# Reading an antibody interface on a Streptomyces endonuclease

The starting design is an antibody Fv, with heavy (HC) and light (LC) variable domains, modelled against a Streptomyces restriction endonuclease, or possibly one domain of it. None of these binders has been made or tested: structures and binding effects alike are computed.

Target sequence: MVRGHPRTPQPAVAAAAAAAADDRIDLVSLSPEDLNDLVHRLCMKLHGTAEGPRELIGPGQAATVFRDRSRTGERWVLQCRRNRHVVPAETVHALAGQMLDVQASRGILVTTSWFEARSHAFAQRSGRIDLVDGRALKALLREHLGV

Starting design: VH: EVQLVQSGAEVKKPGASVKVSCKASGYTSTYSIFYWVRQAPGQGLEWIGEILVKYGSTNFNEKFKSRATLTVDTSTSTAYLELSSLRSEDTAVYYCARIAAFYYWGQGTLVTVSS VL: DIQMTQSPSSLSASVGDRVTITCKASQNVLLLLAWFQQKPGKAPKGLIRSINNLLSGVPSRFSGSGSGTDFTLTISSLQPEDFATYYCQQSMTDAWTFGQGTKVEIK

Computed backbone of the complex, before any changes:
Amino acid sequence: MVRGHPRTPQPAVAAAAAAAADDRIDLVSLSPEDLNDLVHRLCMKLHGTAEGPRELIGPGQAATVFRDRSRTGERWVLQCRRNRHVVPAETVHALAGQMLDVQASRGILVTTSWFEARSHAFAQRSGRIDLVDGRALKALLREHLGV
Amino acid sequence: EVQLVQSGAEVKKPGASVKVSCKASGYTSTYSIFYWVRQAPGQGLEWIGEILVKYGSTNFNEKFKSRATLTVDTSTSTAYLELSSLRSEDTAVYYCARIAAFYYWGQGTLVTVSS
Amino acid sequence: DIQMTQSPSSLSASVGDRVTITCKASQNVLLLLAWFQQKPGKAPKGLIRSINNLLSGVPSRFSGSGSGTDFTLTISSLQPEDFATYYCQQSMTDAWTFGQGTKVEIK
């Protein structure tokens, strides 16, 4: 996912203007089911097609395996985790483990909160994991689903 | 700020095809989606389909799927709707649209199908 | 398929009136409900996104409310420039659907 890196290589002027109007959506006030529905719809709209049902992996947390729309159709793991506090780095490592289990080459972890610096470092070293924090999620929902 | 400028009005006979263009200027990204909507005279809005720039992938209203083709030329930031096997009921204003911070609409392209 | 049904199909009102337009979805559309205004010969113009968020430049007399399947657009004090047709729209599925429209006319 191109937008999985919150500090984008192009801090778009349009994105800055849009953020001012949309900053106050409280994603954690959504029911866990509604949040998971929105996040999965966003990902399917931007990247690919699910290869099975969305699976619950914890309270308010779900995962989906999907194939992207590239010619090769790479397999991805999407995880959505509803949090009010920082996502532990172990969560990002667990995503990497699930990617191995389902033979996915890419992974994306979406949260309502934020990640530790070491999680960003791990994802960057992997080159195969995209992290989407709550601020980036709000921007993506606004831009692609009109939320 | 995004602007969408569409091609001019067209008059076609039944059975012909029409190709409407929609040129985007201003903010764009590889995840831009162009939406196509039409409005027959005195009628409401009807979604035709959409195309995602990054992959060239499309989704269509089933009503149009067999006759509509959506393409995008990334070098010119221009999306195209082609509708074939035209009928008189295809007479409508055809709009392109994009969602970003706002809903951006082209000015519309009137297509008239008459024998 | 998610069907959107607006009420009323048309209404007549005077400047200063409070106007209410309703929209019912056949299924839950979450936050993916928008309102558009269209004047004759013009493209639609966005008014509200995510049920109740006014788009920039839209006067504060416009408001949206509702949840799930039942939604309302309200104009608190109708102005001359508000005589137009209004549409609700859902984007919950890939297939956008619009309400049939509500024409607001001067009386």

Numbering runs sequentially along each chain, without an antibody numbering scheme. HC Glu50, Tyr35 and Ile33 surround target Lys45, while HC Tyr31, Leu52 and Tyr55 cover the patch around target Leu46 and His47. LC Leu30, Leu31 and Leu32 lie across a largely hydrophobic surface that includes target Leu30, Leu38 and Val147. LC Arg49 and Ser50 hydrogen-bond to the backbone at the end of the target chain.

## Round 1

Should HC Ser29 to Thr bind worse than the starting design? No, it is predicted to bind about the same.

Neither side chain makes steady contact from this spot in the first HC loop, so the added methyl group seems to have little to act on. The starting design remains the running best.

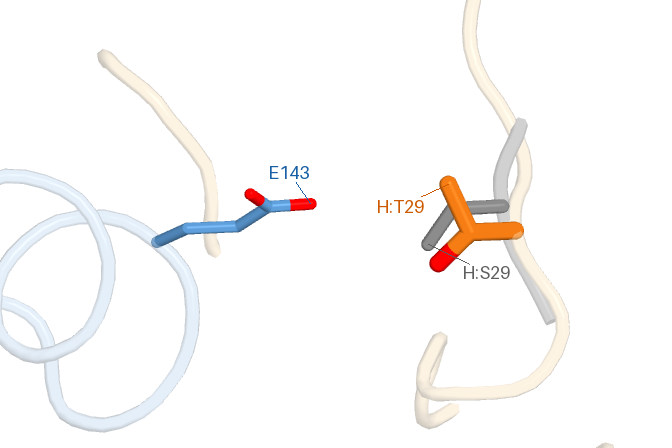
HC Ser29 to Thr is shown with target Glu143, with the old side chain gray, the new one orange and target residues blue. Here and below, any dashes link polar atoms that lie close in one sampled model; the text goes by what most predictions agree on, which may be fewer bonds.

## Round 2

Is the pair LC Leu32 to Thr and LC Asn53 to Ile expected to keep, gain or lose binding? It is likely to gain.

LC Leu32 rests against target Leu38, Leu145 and Val147, which the shorter Thr only grazes. In the second LC loop, Asn53 has no steady partner, whereas Ile packs against target Arg24 and Ile25. The backbone of LC Leu54 also bonds to target Arg24. The new hydrophobic contact could explain the gain, but neither replacement is tried alone. Both are carried forward.

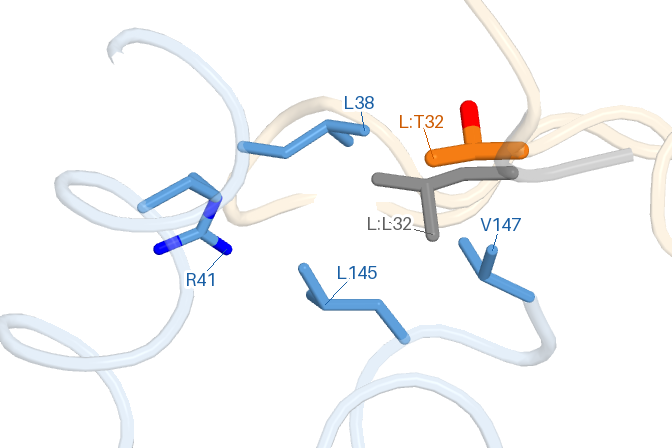
LC Leu32 to Thr is shown with target Leu38, Arg41, Leu145 and Val147.

## Round 3

Does HC Leu52 to Tyr gain or lose affinity against the running best? Neither; predicted affinity is conserved.

In the second HC loop, Leu contacts target Leu46, while the longer Tyr leans on target Lys45 and Arg69 instead. This looks like an even trade of packing partners. Leu stays.

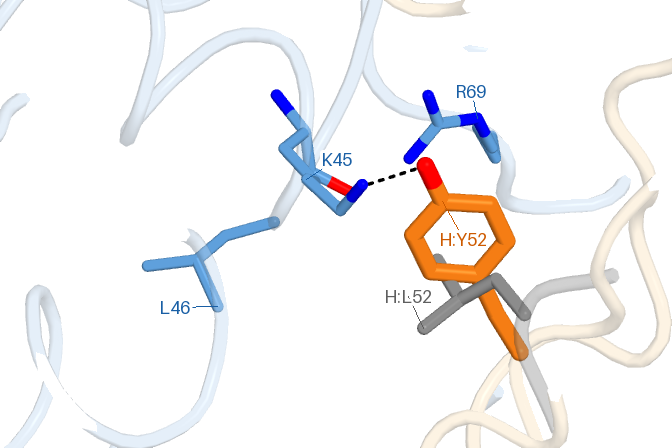
HC Leu52 to Tyr is shown with target Lys45, Leu46 and Arg69.

## Round 4

Is HC Ala100 to Trp, together with LC Asp94 to Asn, expected to enhance or reduce affinity? It is expected to do neither.

In the third HC loop, Ala100 only brushes target Arg142 and Glu143, while Trp spreads over target Ala15, Ala16 and Glu143. In the third LC loop, neutral Asn gives up the salt bridge from Asp94 to target Arg41. A gain and a loss may cancel, or both may be small. Neither replacement is kept.

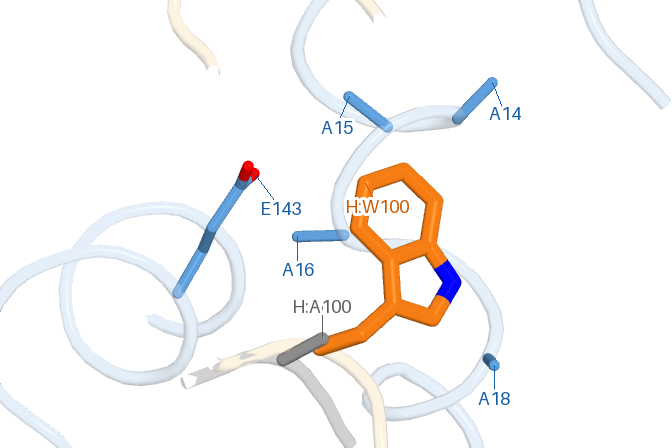
HC Ala100 to Trp is shown with target Ala15, Ala16 and Glu143.

## Round 5

What is the verdict on HC Ala100 to Gly? Favourable: predicted binding improves.

Where Ala makes only glancing contact, Gly forms a backbone hydrogen bond to target Arg142. Glycine's flexibility may let the loop settle into a better position. The backbone of HC Ala101 bonds to the same arginine, though it also does so in rounds 3 and 4 without an overall gain. Gly joins the running best.

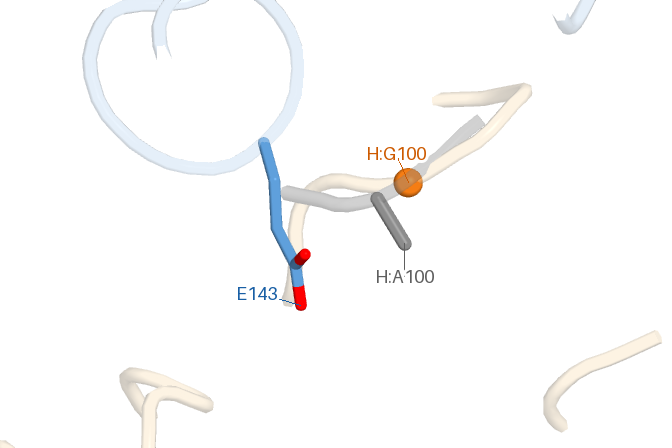
HC Ala100 to Gly is shown with target Glu143.

## Round 6

Is HC Glu50 to Trp expected to increase affinity? No, a decrease is expected.

Glu, at the start of the second HC loop, forms a salt bridge with target Lys45. Trp can lie against the lysine but cannot balance its charge, which probably explains the loss, even with HC Tyr35 now hydrogen-bonding to that lysine. Glu stays.

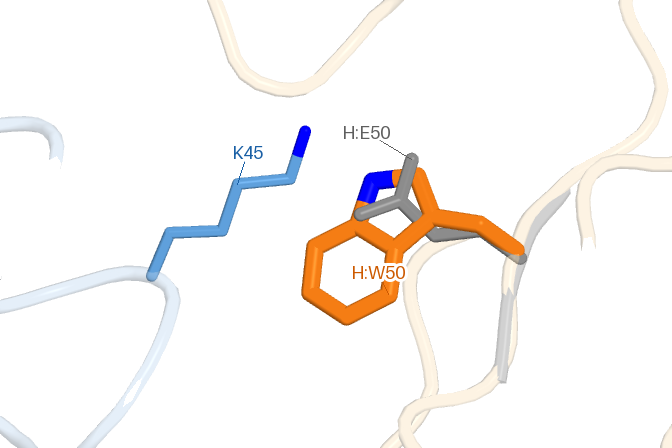
HC Glu50 to Trp is shown with target Lys45.

## Round 7

Should HC Phe102 to Gln with LC Ser91 to Gly bind worse than the running best? No, the prediction is about the same.

Neither Phe nor Gln at HC 102 holds a steady target contact. In the third LC loop, Gly loses the hydrogen bond from Ser91 to the backbone of target Leu145. Meanwhile, HC Tyr35 bonds to target Lys45 and HC Tyr55 meets target His47, which may compensate. The pair is set aside.

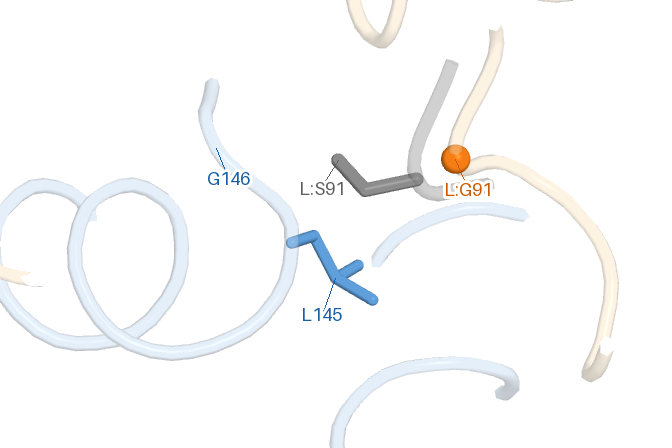
LC Ser91 to Gly is shown with target Leu145 and Gly146.

## Round 8

Is HC Tyr31 to Trp expected to keep, gain or lose binding? It is likely to keep it.

From the first HC loop, either ring covers target Leu46 and His47. The hydrogen bond from the Tyr31 backbone to target His144 disappears with no evident cost, suggesting that aromatic packing matters more here. Tyr is retained.

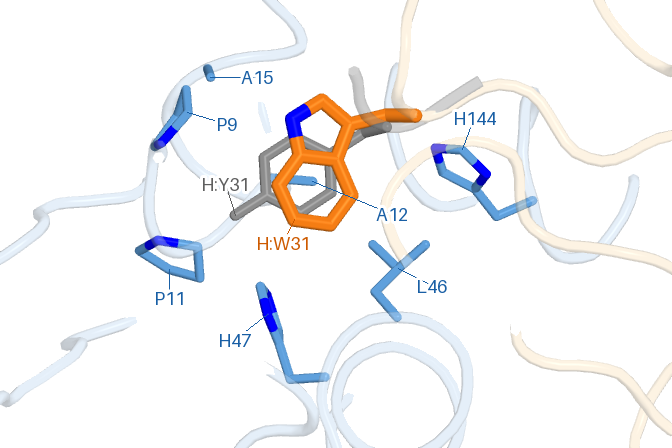
HC Tyr31 to Trp is shown with target Leu46, His47 and His144.

## Round 9

Does LC Arg49 to Asn gain or lose affinity? It loses affinity in the prediction.

This framework arginine sits close to the like charges of target Arg24 and Arg142, but it also forms a salt bridge with target Asp22, packs against target Arg142 and bonds to the backbone of target Val147. Asn bonds to the backbone of target Gly146 and Val147, without the salt bridge or packing. Those losses appear to outweigh any relief from repulsion. Arg stays.

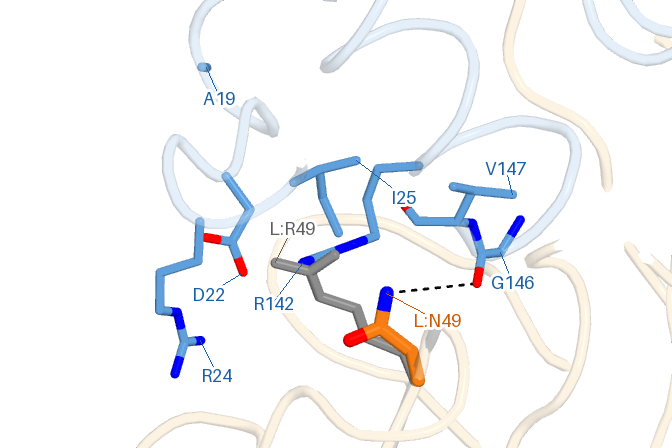
LC Arg49 to Asn is shown with target Asp22, Arg24, Arg142, Gly146 and Val147.

## Round 10

Is HC Tyr103 to Asp expected to enhance or reduce affinity? It is expected to reduce it sharply.

Tyr only skims target Gly146 and Asp has no steady contact, so direct interactions hardly explain so large a drop. However, HC Ile99 loses its packing on target Gly146, and HC Ala101 loses its bond to target Arg142. The ring may support the shape of the third HC loop in a way a small charged residue cannot. Tyr stays.

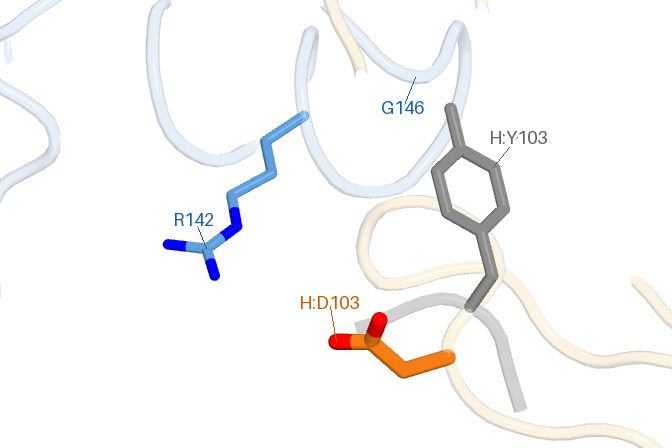
HC Tyr103 to Asp is shown with target Arg142 and Gly146.

## Round 11

What is the verdict on HC Tyr55 to Leu? Unfavourable, with weaker predicted binding.

Tyr extends from the second HC loop to target Arg69 and Ser70, whereas Leu makes only faint contact with target Leu46. HC Tyr31 also comes off target His47, and the salt bridge from LC Arg49 to target Asp22 disappears. The ring's reach and flat face probably help seat this edge of the binder. The replacement is dropped.

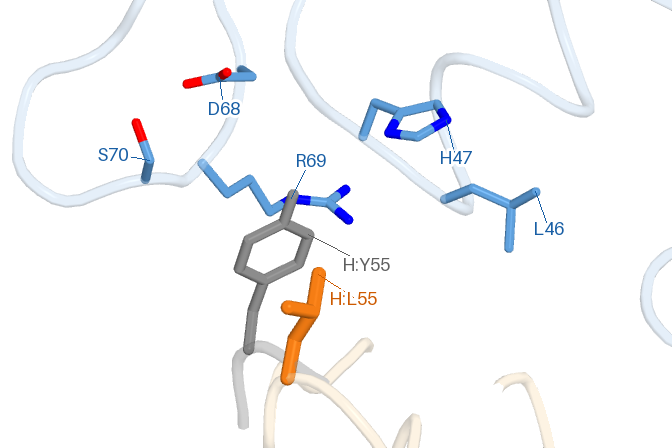
HC Tyr55 to Leu is shown with target Leu46, His47, Arg69 and Ser70.

## Round 12

Is LC Leu31 to Phe expected to increase affinity? No, the prediction is a decrease.

From the first LC loop, Phe keeps leucine's contacts with target Leu30 and Val147 and adds target Ile25. Yet LC Ile53 loses that same isoleucine, LC Arg49 loses its salt bridge to target Asp22, and HC Ile99 leaves target Gly146. The larger ring seems to gain its contact at the expense of others. Leu stays.

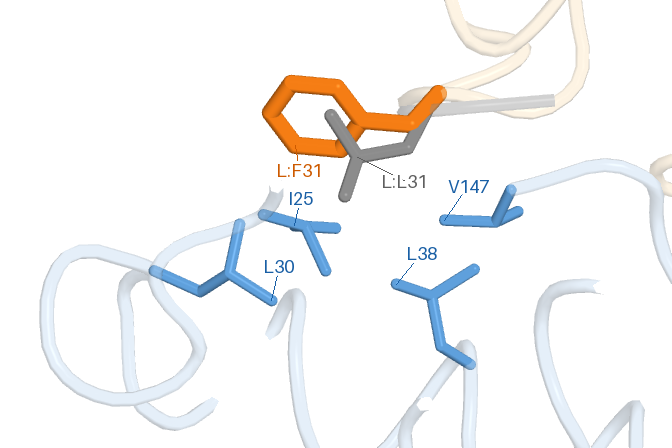
LC Leu31 to Phe is shown with target Ile25, Leu30, Leu38 and Val147.

## Round 13

Should HC Gly100 to Arg bind worse than the running best? Yes, it is predicted to be worse.

Arg packs against target Glu143 and forms a salt bridge with it, but glycine's backbone bond to target Arg142 is gone. Ala and Trp also lack that bond, so the backbone geometry that Gly permits may be worth more than side-chain contact here. Gly is retained.

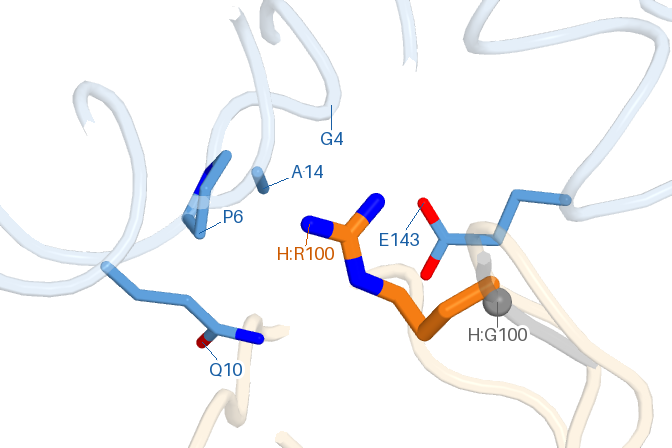
HC Gly100 to Arg is shown with target Gln10, Ala14 and Glu143.

## Round 14

Is LC Thr93 to Ser expected to keep, gain or lose binding? It is likely to gain.

Thr, in the third LC loop, scarcely meets target Arg41, while Ser bonds to it through its backbone. HC Tyr35 also bonds to target Lys45, HC Tyr55 meets target His47, and LC Arg49 packs against target Asp22. Removing the methyl branch may ease the fit, although Thr makes the same backbone bond in round 13, so that bond is an incomplete explanation. Ser joins the running best.

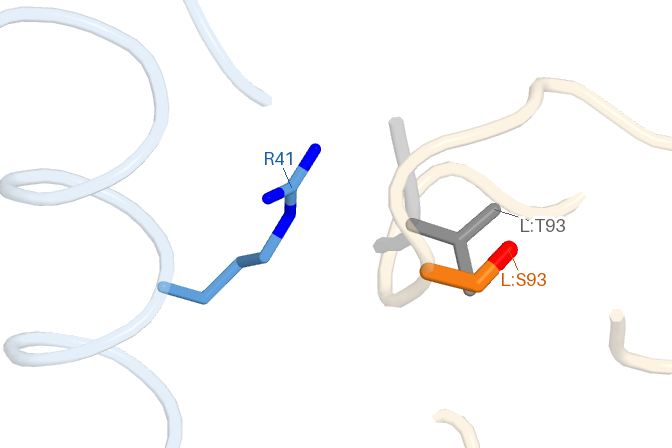
LC Thr93 to Ser is shown with target Arg41.

## Round 15

Does HC Tyr31 to Trp gain or lose affinity on this updated running best? Neither; computed affinity is again conserved.

Tyr now contacts target Ala12 and His47. Trp keeps the histidine and exchanges the alanine for target Gln10 and Pro11, while HC Tyr55 loses touch with target His47. Either ring appears adequate, and Tyr stays.

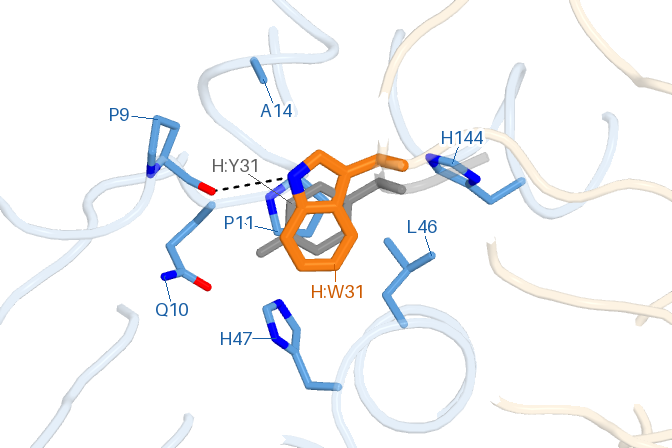
HC Tyr31 to Trp is shown with target Gln10, Pro11 and His47.

## Round 16

Is LC Thr32 to Ser, together with LC Ser50 to Leu, expected to enhance or reduce affinity? A large reduction is expected.

LC Thr32 and Ser50, in the first and second LC loops, both rest against target Val147. The variant has no reliably predicted binding arrangement, so its contacts cannot be read. Leu might crowd the valine, or Ser might leave it poorly supported, but the effects cannot be separated. Neither replacement is kept.

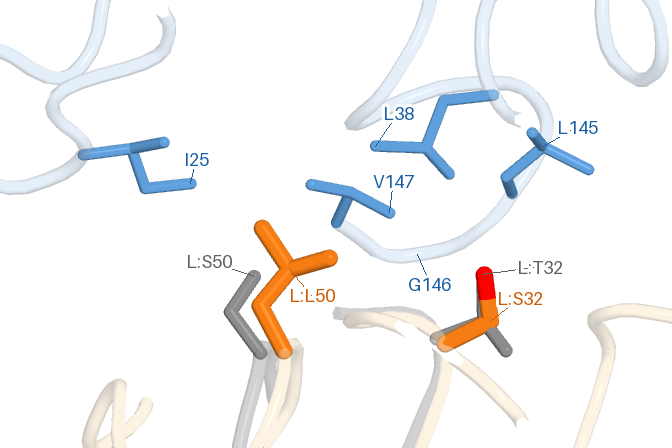
LC Ser50 to Leu and LC Thr32 to Ser, laid onto the earlier design's pose, are shown with target Ile25, Leu38, Leu145, Gly146 and Val147.

## The resulting design and the target's preferences

The overall best is the design from round 14, carrying LC Leu32 to Thr, LC Asn53 to Ile, HC Ala100 to Gly and LC Thr93 to Ser. It is predicted to bind far better than the start, with a confidently modelled interface.

Final design: VH: EVQLVQSGAEVKKPGASVKVSCKASGYTSTYSIFYWVRQAPGQGLEWIGEILVKYGSTNFNEKFKSRATLTVDTSTSTAYLELSSLRSEDTAVYYCARIGAFYYWGQGTLVTVSS VL: DIQMTQSPSSLSASVGDRVTITCKASQNVLLTLAWFQQKPGKAPKGLIRSINILLSGVPSRFSGSGSGTDFTLTISSLQPEDFATYYCQQSMSDAWTFGQGTKVEIK

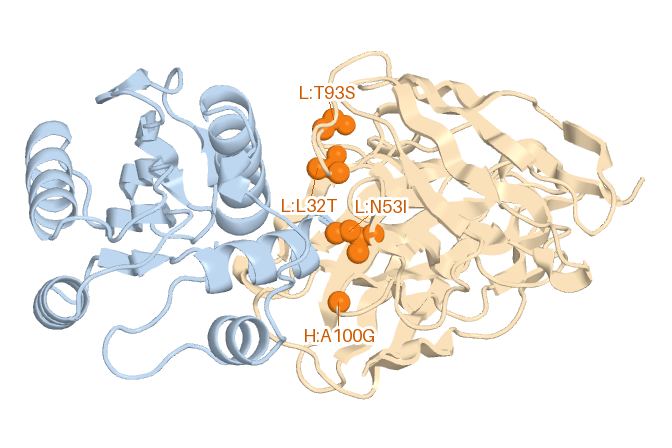
The whole final complex is shown with the target pale blue, the binder pale orange and side chains that differ from the start as orange spheres.

The predictions favor an acid at HC 50 facing target Lys45, and Arg at LC 49 reaching target Asp22 and the chain end. They favor Tyr over Leu at HC 55, beside target His47, Arg69 and Ser70, while HC 31 accepts Tyr or Trp and HC 52 accepts Leu or Tyr. Around target Ile25 and Val147, they favor modest sizes: Leu at LC 31, Thr at LC 32, Ser at LC 50 and Ile at LC 53, though the last three are only changed in pairs.

Small residues are preferred at HC 100 (Gly) and LC 93 (Ser), where the loops offer backbone hydrogen bonds to target Arg142 and Arg41, respectively. The predictions argue against Asp in place of the seemingly supportive HC Tyr103, against shrinking LC 32 while enlarging LC 50, and against adding bulk at LC 31 or Arg at HC 100 for the sake of a new contact.